# Nanobody replacements against a PqqD family protein

Target, a PqqD family protein from Bacillaceae (possibly one domain of it): MDKYIRNEQYDVTTNFDNEWIILNTDRFTVTKINDIGGFCWTLLKQPQSVHTLTQAIKQEYVEVNESIEKDIHHFLSELLTLNLINYAS

Starting binder, a 116-residue nanobody: QVQLVESGGGLVRTGGSLRLSCAASGSSLTIFRSKWYRQAPGLQREWIATILFGFFEAYASSVEGRFTGSRENEETVYLYLNNLEPEDTAVYYCEVFITETGRNYWGQGTQVTVSS

The target site comprised a strand, Phe28 to Ile33, the adjoining Asn34, and helical surfaces at Ile36, Gly37 and between Ile68 and Leu82. Numbering is sequential along each chain, not by an antibody scheme. Nothing was measured: all structures and binding effects were computational predictions. Each variant was made from, and compared with, the best design so far, initially the starting binder.

## CDR1 and CDR2 across the helices and strand

F32N replaced a binder ring that rested against target Asp71 and His74. It was predicted to be tolerated, without gain, and was not kept. Asn32 hydrogen-bonded to both residues, so polar bonds probably compensated for the lost packing.

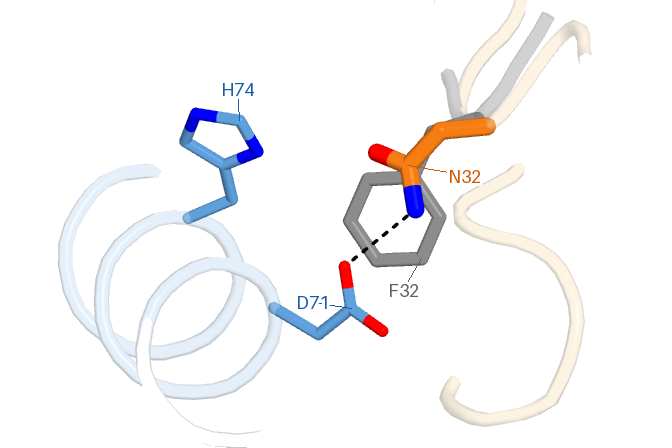
F32N is shown with target Asp71 and His74, the old side chain gray, the new one orange and target residues blue. These views use one predicted model apiece and draw its polar contacts as dashes; a bond that most other predictions lack is treated as absent in the text.

R33V, L52I and Y59D changed residues that, respectively, formed a salt bridge with target Glu78, touched Phe75 and paired with the Val30 backbone. The calculation strongly disfavored the variant. It could not be placed reliably, and losing the charge pair was only one possible cause.

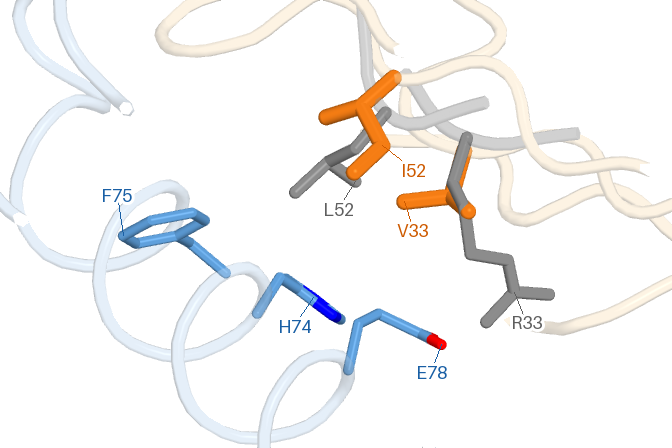
L52I and R33V are overlaid on the earlier pose, near target His74, Phe75 and Glu78.

L52G, G54S and F55L came together. Binder Leu52 touched target Phe75, Gly54 grazed Asn34 through Gly37, and Phe55 lay against Ile36, Gly37, Asp71, Ile72 and Phe75. The modelled interface deteriorated sharply, leaving no dependable pose. Shrinking two hydrophobic side chains may have uncovered the helical surface.

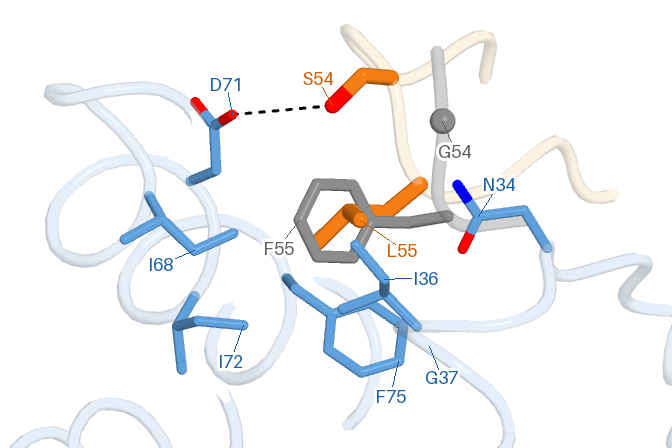
F55L and G54S are shown near target Asn34, Ile36, Gly37 and Phe75.

A58L enlarged a binder side chain that touched target Thr31 and Leu82. It was predicted to be damaging. Leu58 also reached target Thr29, but binder Trp47 and Arg33 lost their packing against Leu82 and Glu78, respectively. Despite new contacts elsewhere in CDR2, the added bulk seemed to unsettle the fit.

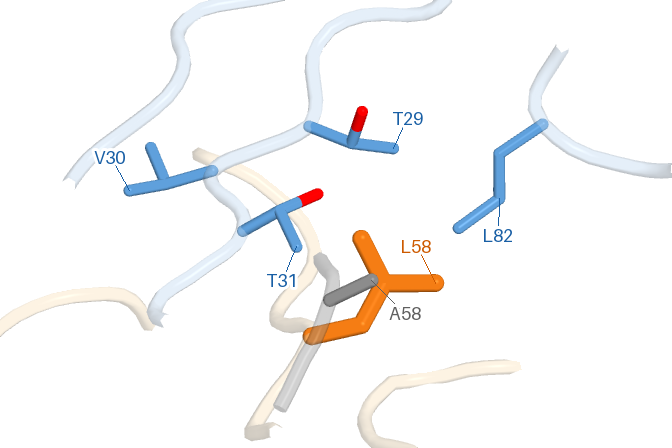
A58L is shown beside target Thr29, Thr31 and Leu82.

T50R, L52S and F97Y replaced residues that brushed target Glu78, touched Phe75 and leaned on His74, respectively. The set was strongly disfavored by the calculation. No reliable pose emerged to explain why, although serine would have offered Phe75 little hydrophobic surface.

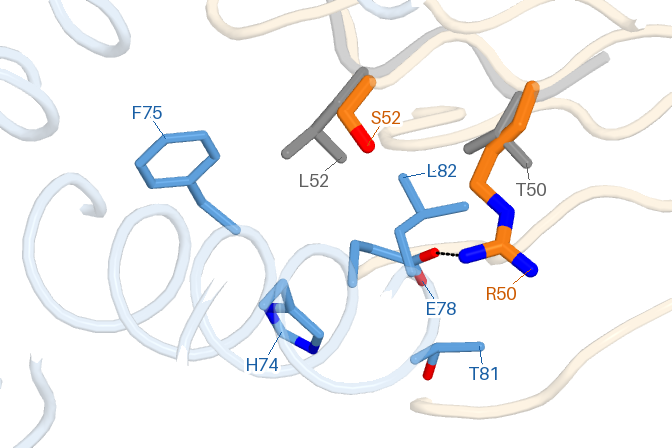
T50R and L52S are shown near target His74, Phe75 and Glu78.

E57P altered a residue whose backbone hydrogen-bonded to that of target Lys32. It was predicted to be severely damaging, and the binder could not be positioned with confidence. Proline lacks an amide hydrogen and restricts backbone shape, so it probably disrupted the strand pairing.

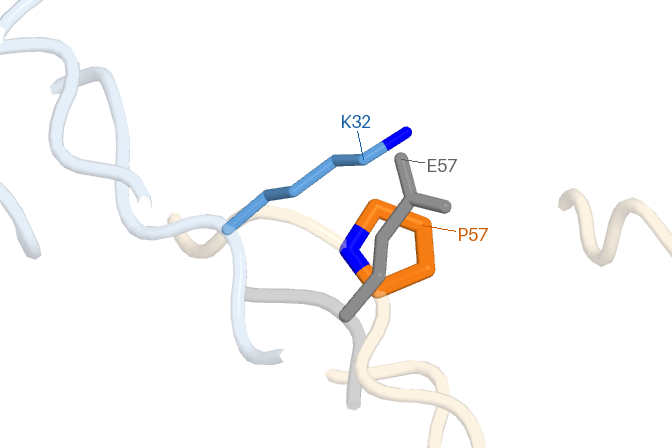
E57P is overlaid on the earlier pose beside target Lys32.

G54A, F56Q and E57R changed the glycine near target Asn34, the ring touching target Thr31, Ile33, Phe75, Glu78, Leu79 and Leu82, and the backbone partner of Lys32. The modelled interface deteriorated greatly, with no trustworthy pose. Polar glutamine in a largely hydrophobic pocket was a plausible cause, though it was not tested alone.

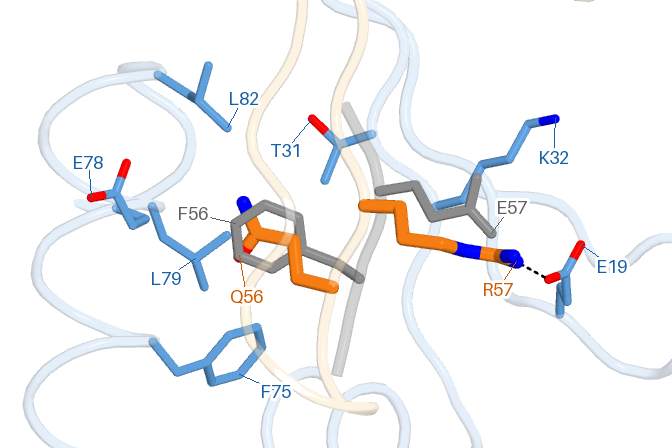
F56Q and E57R are shown with target Thr31, Lys32, Phe75 and Leu82.

R33L, F55N and F97L replaced the salt-bridge partner of target Glu78, the ring between the target helices, and the ring against His74. The calculation disfavored this variant. Both leucines retained packing, but the salt bridge vanished. Binder Asn55 kept its backbone bond to Asn34 and added a bond to Gly37, now its only packing partner. Lost charge and lost hydrophobic cover could both have mattered.

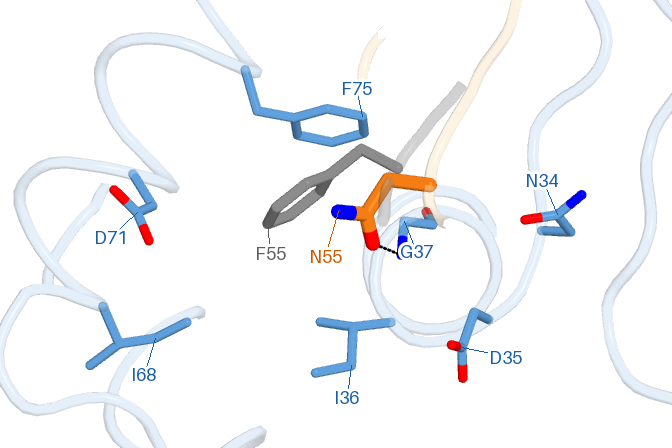
F55N is shown near target Asn34, Ile36, Gly37 and Phe75.

F56L, still on the starting design, changed only the ring in the target pocket around Ile33 and Phe75. The modelled interface improved, and this became the best design so far. Leu56 kept target Ile33, Phe75, Leu79 and Leu82 while releasing the polar Thr31 and Glu78. Binder Trp47 and Phe55 also lost contact with Leu82 and Ile72, respectively, so the gain probably reflected a better fit rather than more contact.

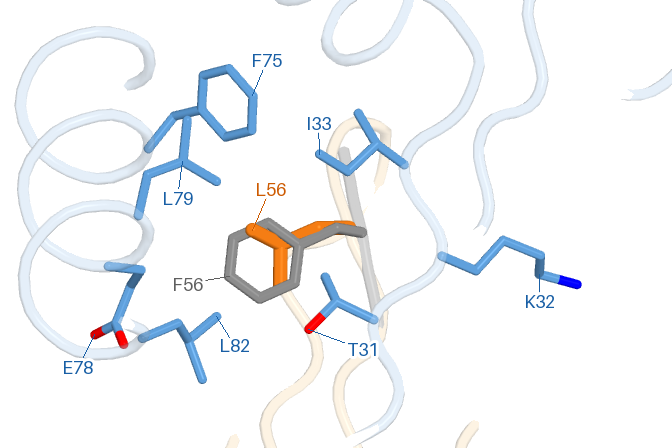
F56L is shown among target Ile33, Phe75, Leu79 and Leu82.

## The charged helix face and the strand edge

K35H replaced a binder lysine that formed a salt bridge with target Glu78. The prediction was essentially unchanged, and lysine stayed. His35 hydrogen-bonded to the same carboxylate, apparently an adequate substitute while binder Arg33 still supplied a positive charge.

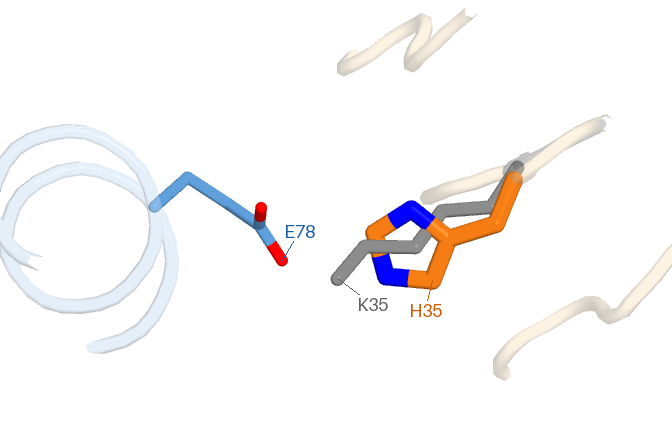
K35H is shown with target Glu78.

T99Y changed a CDR3 residue with no lasting target contact. It was predicted to be tolerated but was not adopted. Tyr99 lay against target Lys70 and hydrogen-bonded to Asp71, while binder Phe55 regained Ile72. These contacts did not explain the lack of benefit.

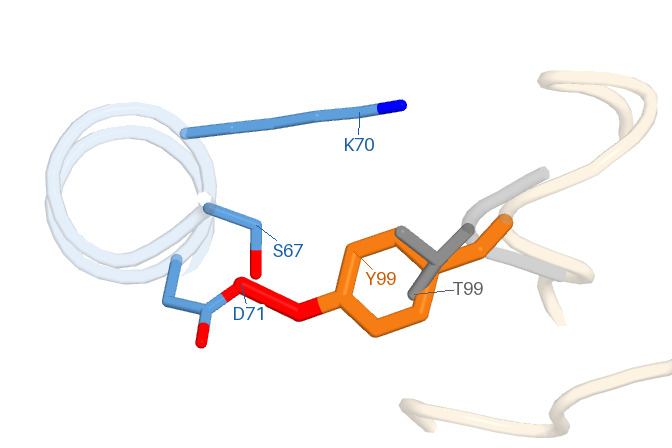
T99Y is shown near target Ser67, Lys70 and Asp71.

Y59V altered the backbone partner of target Val30. The modelled interface neither improved nor deteriorated, so tyrosine remained. Val59 preserved the pairing, and binder Ser61 added a bond to the target Thr29 backbone. The main chain seemed to matter more here than the ring.

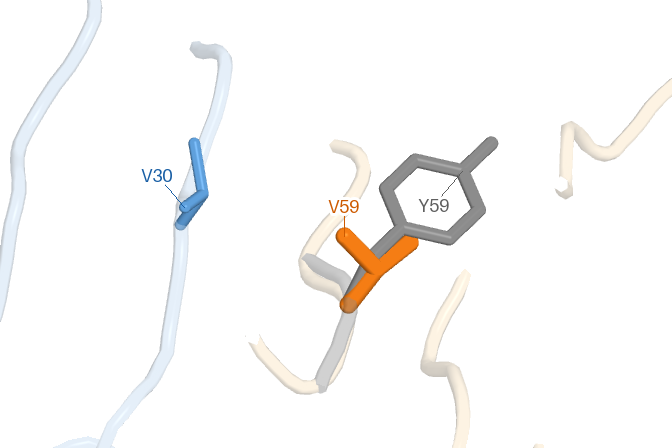
Y59V is shown beside target Val30.

G102E put an acidic side chain at a CDR3 position that had made no consistent target contact. It was predicted to be advantageous and joined F56L in the best design so far. Glu102 formed a salt bridge with target Lys70, and binder Trp47 regained Leu82. Pairing opposite charges likely extended the interface.

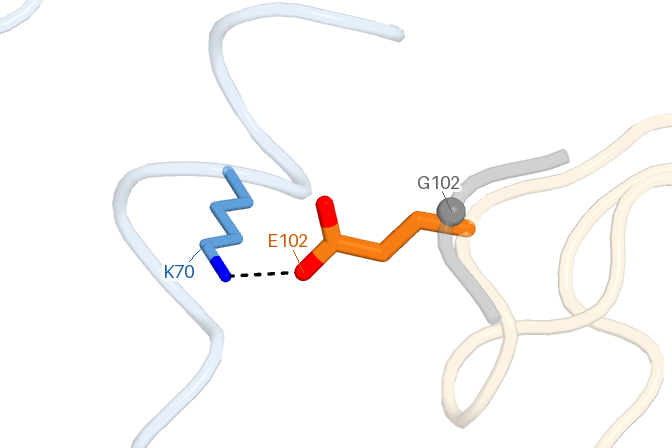
G102E is shown with target Lys70.

E57S shortened the residue paired with the target Lys32 backbone. The calculation showed no clear preference, and the variant was set aside. Ser57 preserved the bond, suggesting that the pairing did not need glutamate's charge.

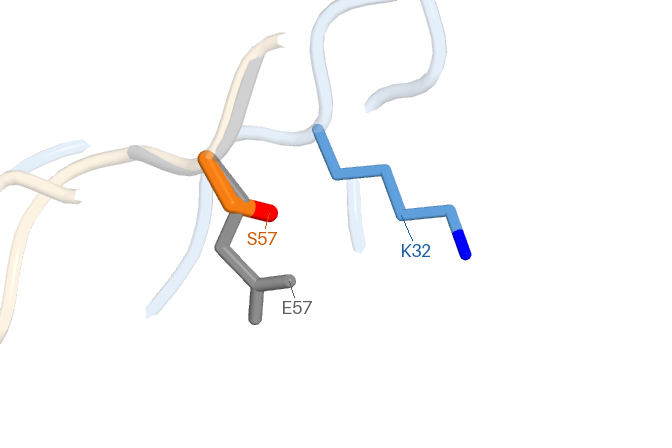
E57S is shown beside target Lys32.

## The CDR2 core and its neighbours

F32Q, F55W and E57S were combined. Binder Phe32 had touched target Asp71 and His74, Phe55 had covered Ile36, Gly37, Asp71 and Phe75, and Glu57 had paired with Lys32. The calculation favored the variant, and all three replacements were carried forward. Gln32 touched and hydrogen-bonded to target His74, Trp55 extended its packing to Asn34 and Ile68, and Ser57 maintained the pairing. Binder Gly54 also bonded to Asn34, and Leu56 reached Thr31. The larger ring may have filled the site better, but its contribution was not isolated.

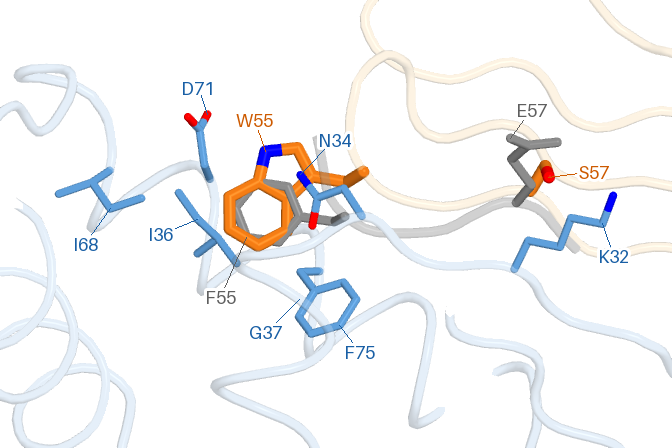
F55W and E57S are shown with target Lys32, Asn34, Ile68 and Phe75.

Q32Y, L52R and L56F replaced the glutamine bonded to target His74, the leucine against His74 and Phe75, and the leucine in the pocket. Together they were predicted to be highly damaging. Tyr32 hydrogen-bonded to target Asp71 and Arg52 formed a salt bridge with it, but Phe56 missed Thr31 and Leu82, and binder Trp55 and Arg33 lost packing. The new polar bonds apparently could not offset a disturbed core.

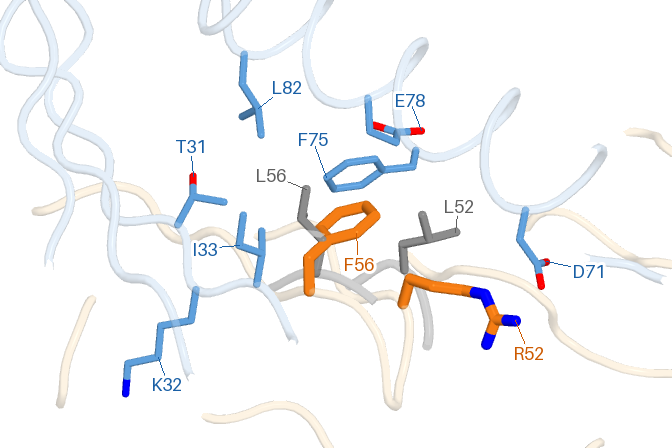
L56F and L52R are shown near target Ile33, Asp71, Phe75 and Glu78.

S57L, A58L and Y59V changed the backbone partners of target Lys32 and Val30, plus the intervening alanine against Thr31 and Leu82. The modelled interface deteriorated markedly. The backbone bonds survived and Leu57 added packing against Lys32, but binder Trp47 and Leu56 both lost target Leu82. This resembled A58L alone and suggested crowding, though the other replacements may have contributed.

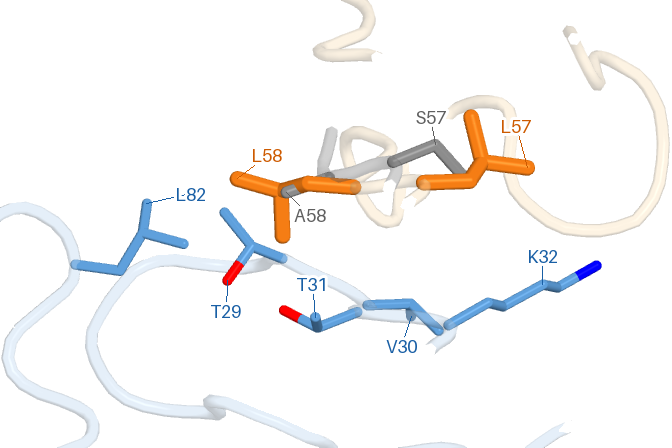
A58L and S57L are shown along target Thr29 to Lys32, with Leu82.

W55F, A58S and F97L changed the ring spanning target Ile36, Ile68 and Phe75, the alanine beside Thr31, and the ring against His74. The variant was disfavored by the calculation. Ser58 gained a hydrogen bond to Thr31 and Leu97 still touched His74, but Phe55 lacked the packing against Asn34 and Ile68. Binder Gln32 and Leu56 also lost packing. Reduced coverage was a likely cause, without singling out one replacement.

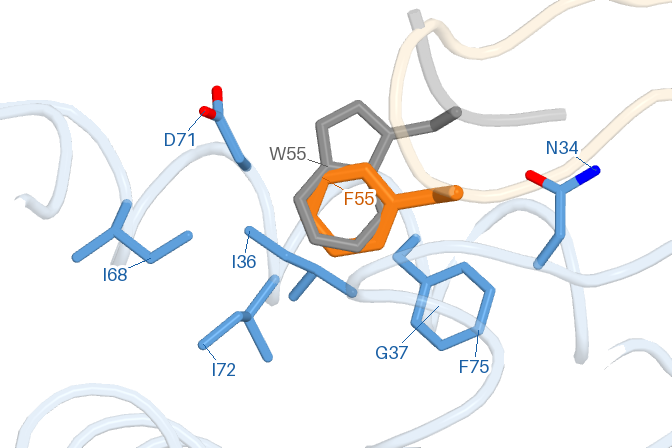
W55F is shown with target Asn34, Ile36, Ile68 and Phe75.

## The whole interface

The best design overall carried F32Q, F55W, F56L, E57S and G102E. The calculation favored it greatly over the start, and its interface was predicted with confidence.

Final sequence: QVQLVESGGGLVRTGGSLRLSCAASGSSLTIQRSKWYRQAPGLQREWIATILFGWLSAYASSVEGRFTGSRENEETVYLYLNNLEPEDTAVYYCEVFITETERNYWGQGTQVTVSS

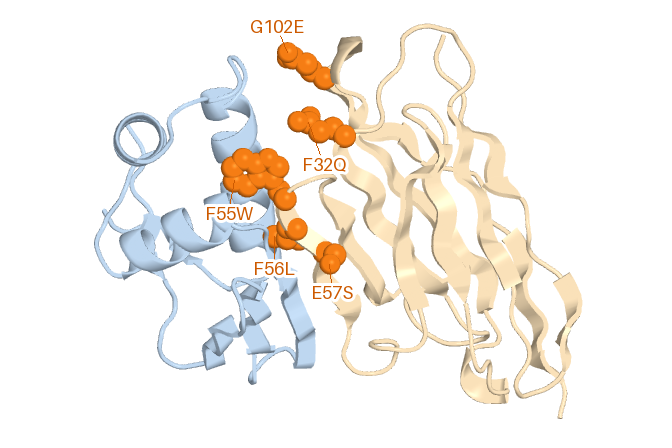
The final complex is shown with the target pale blue, the binder pale orange and side chains differing from the start as orange spheres.

The predictions favored a binder whose backbone at positions 55, 57, 59 and 61 paired with target Asn34, Lys32, Val30 and Phe28. Side chains at 57 and 59 had some freedom, whereas the hydrophobic core appeared to prefer a large aromatic at 55, leucine at 56 and small alanine at 58. Leucine also seemed suited to 52, although it was never replaced alone.

Around that core, the favored design matched target Glu78 with binder Arg33 and Lys35 (histidine was tolerated at 35), target Lys70 with binder Glu102, and target His74 with binder Gln32 and Phe97. The calculations argued against proline at 57 and bulk at 58, and, from combined replacements only, against polar side chains at 52, 55 and 56.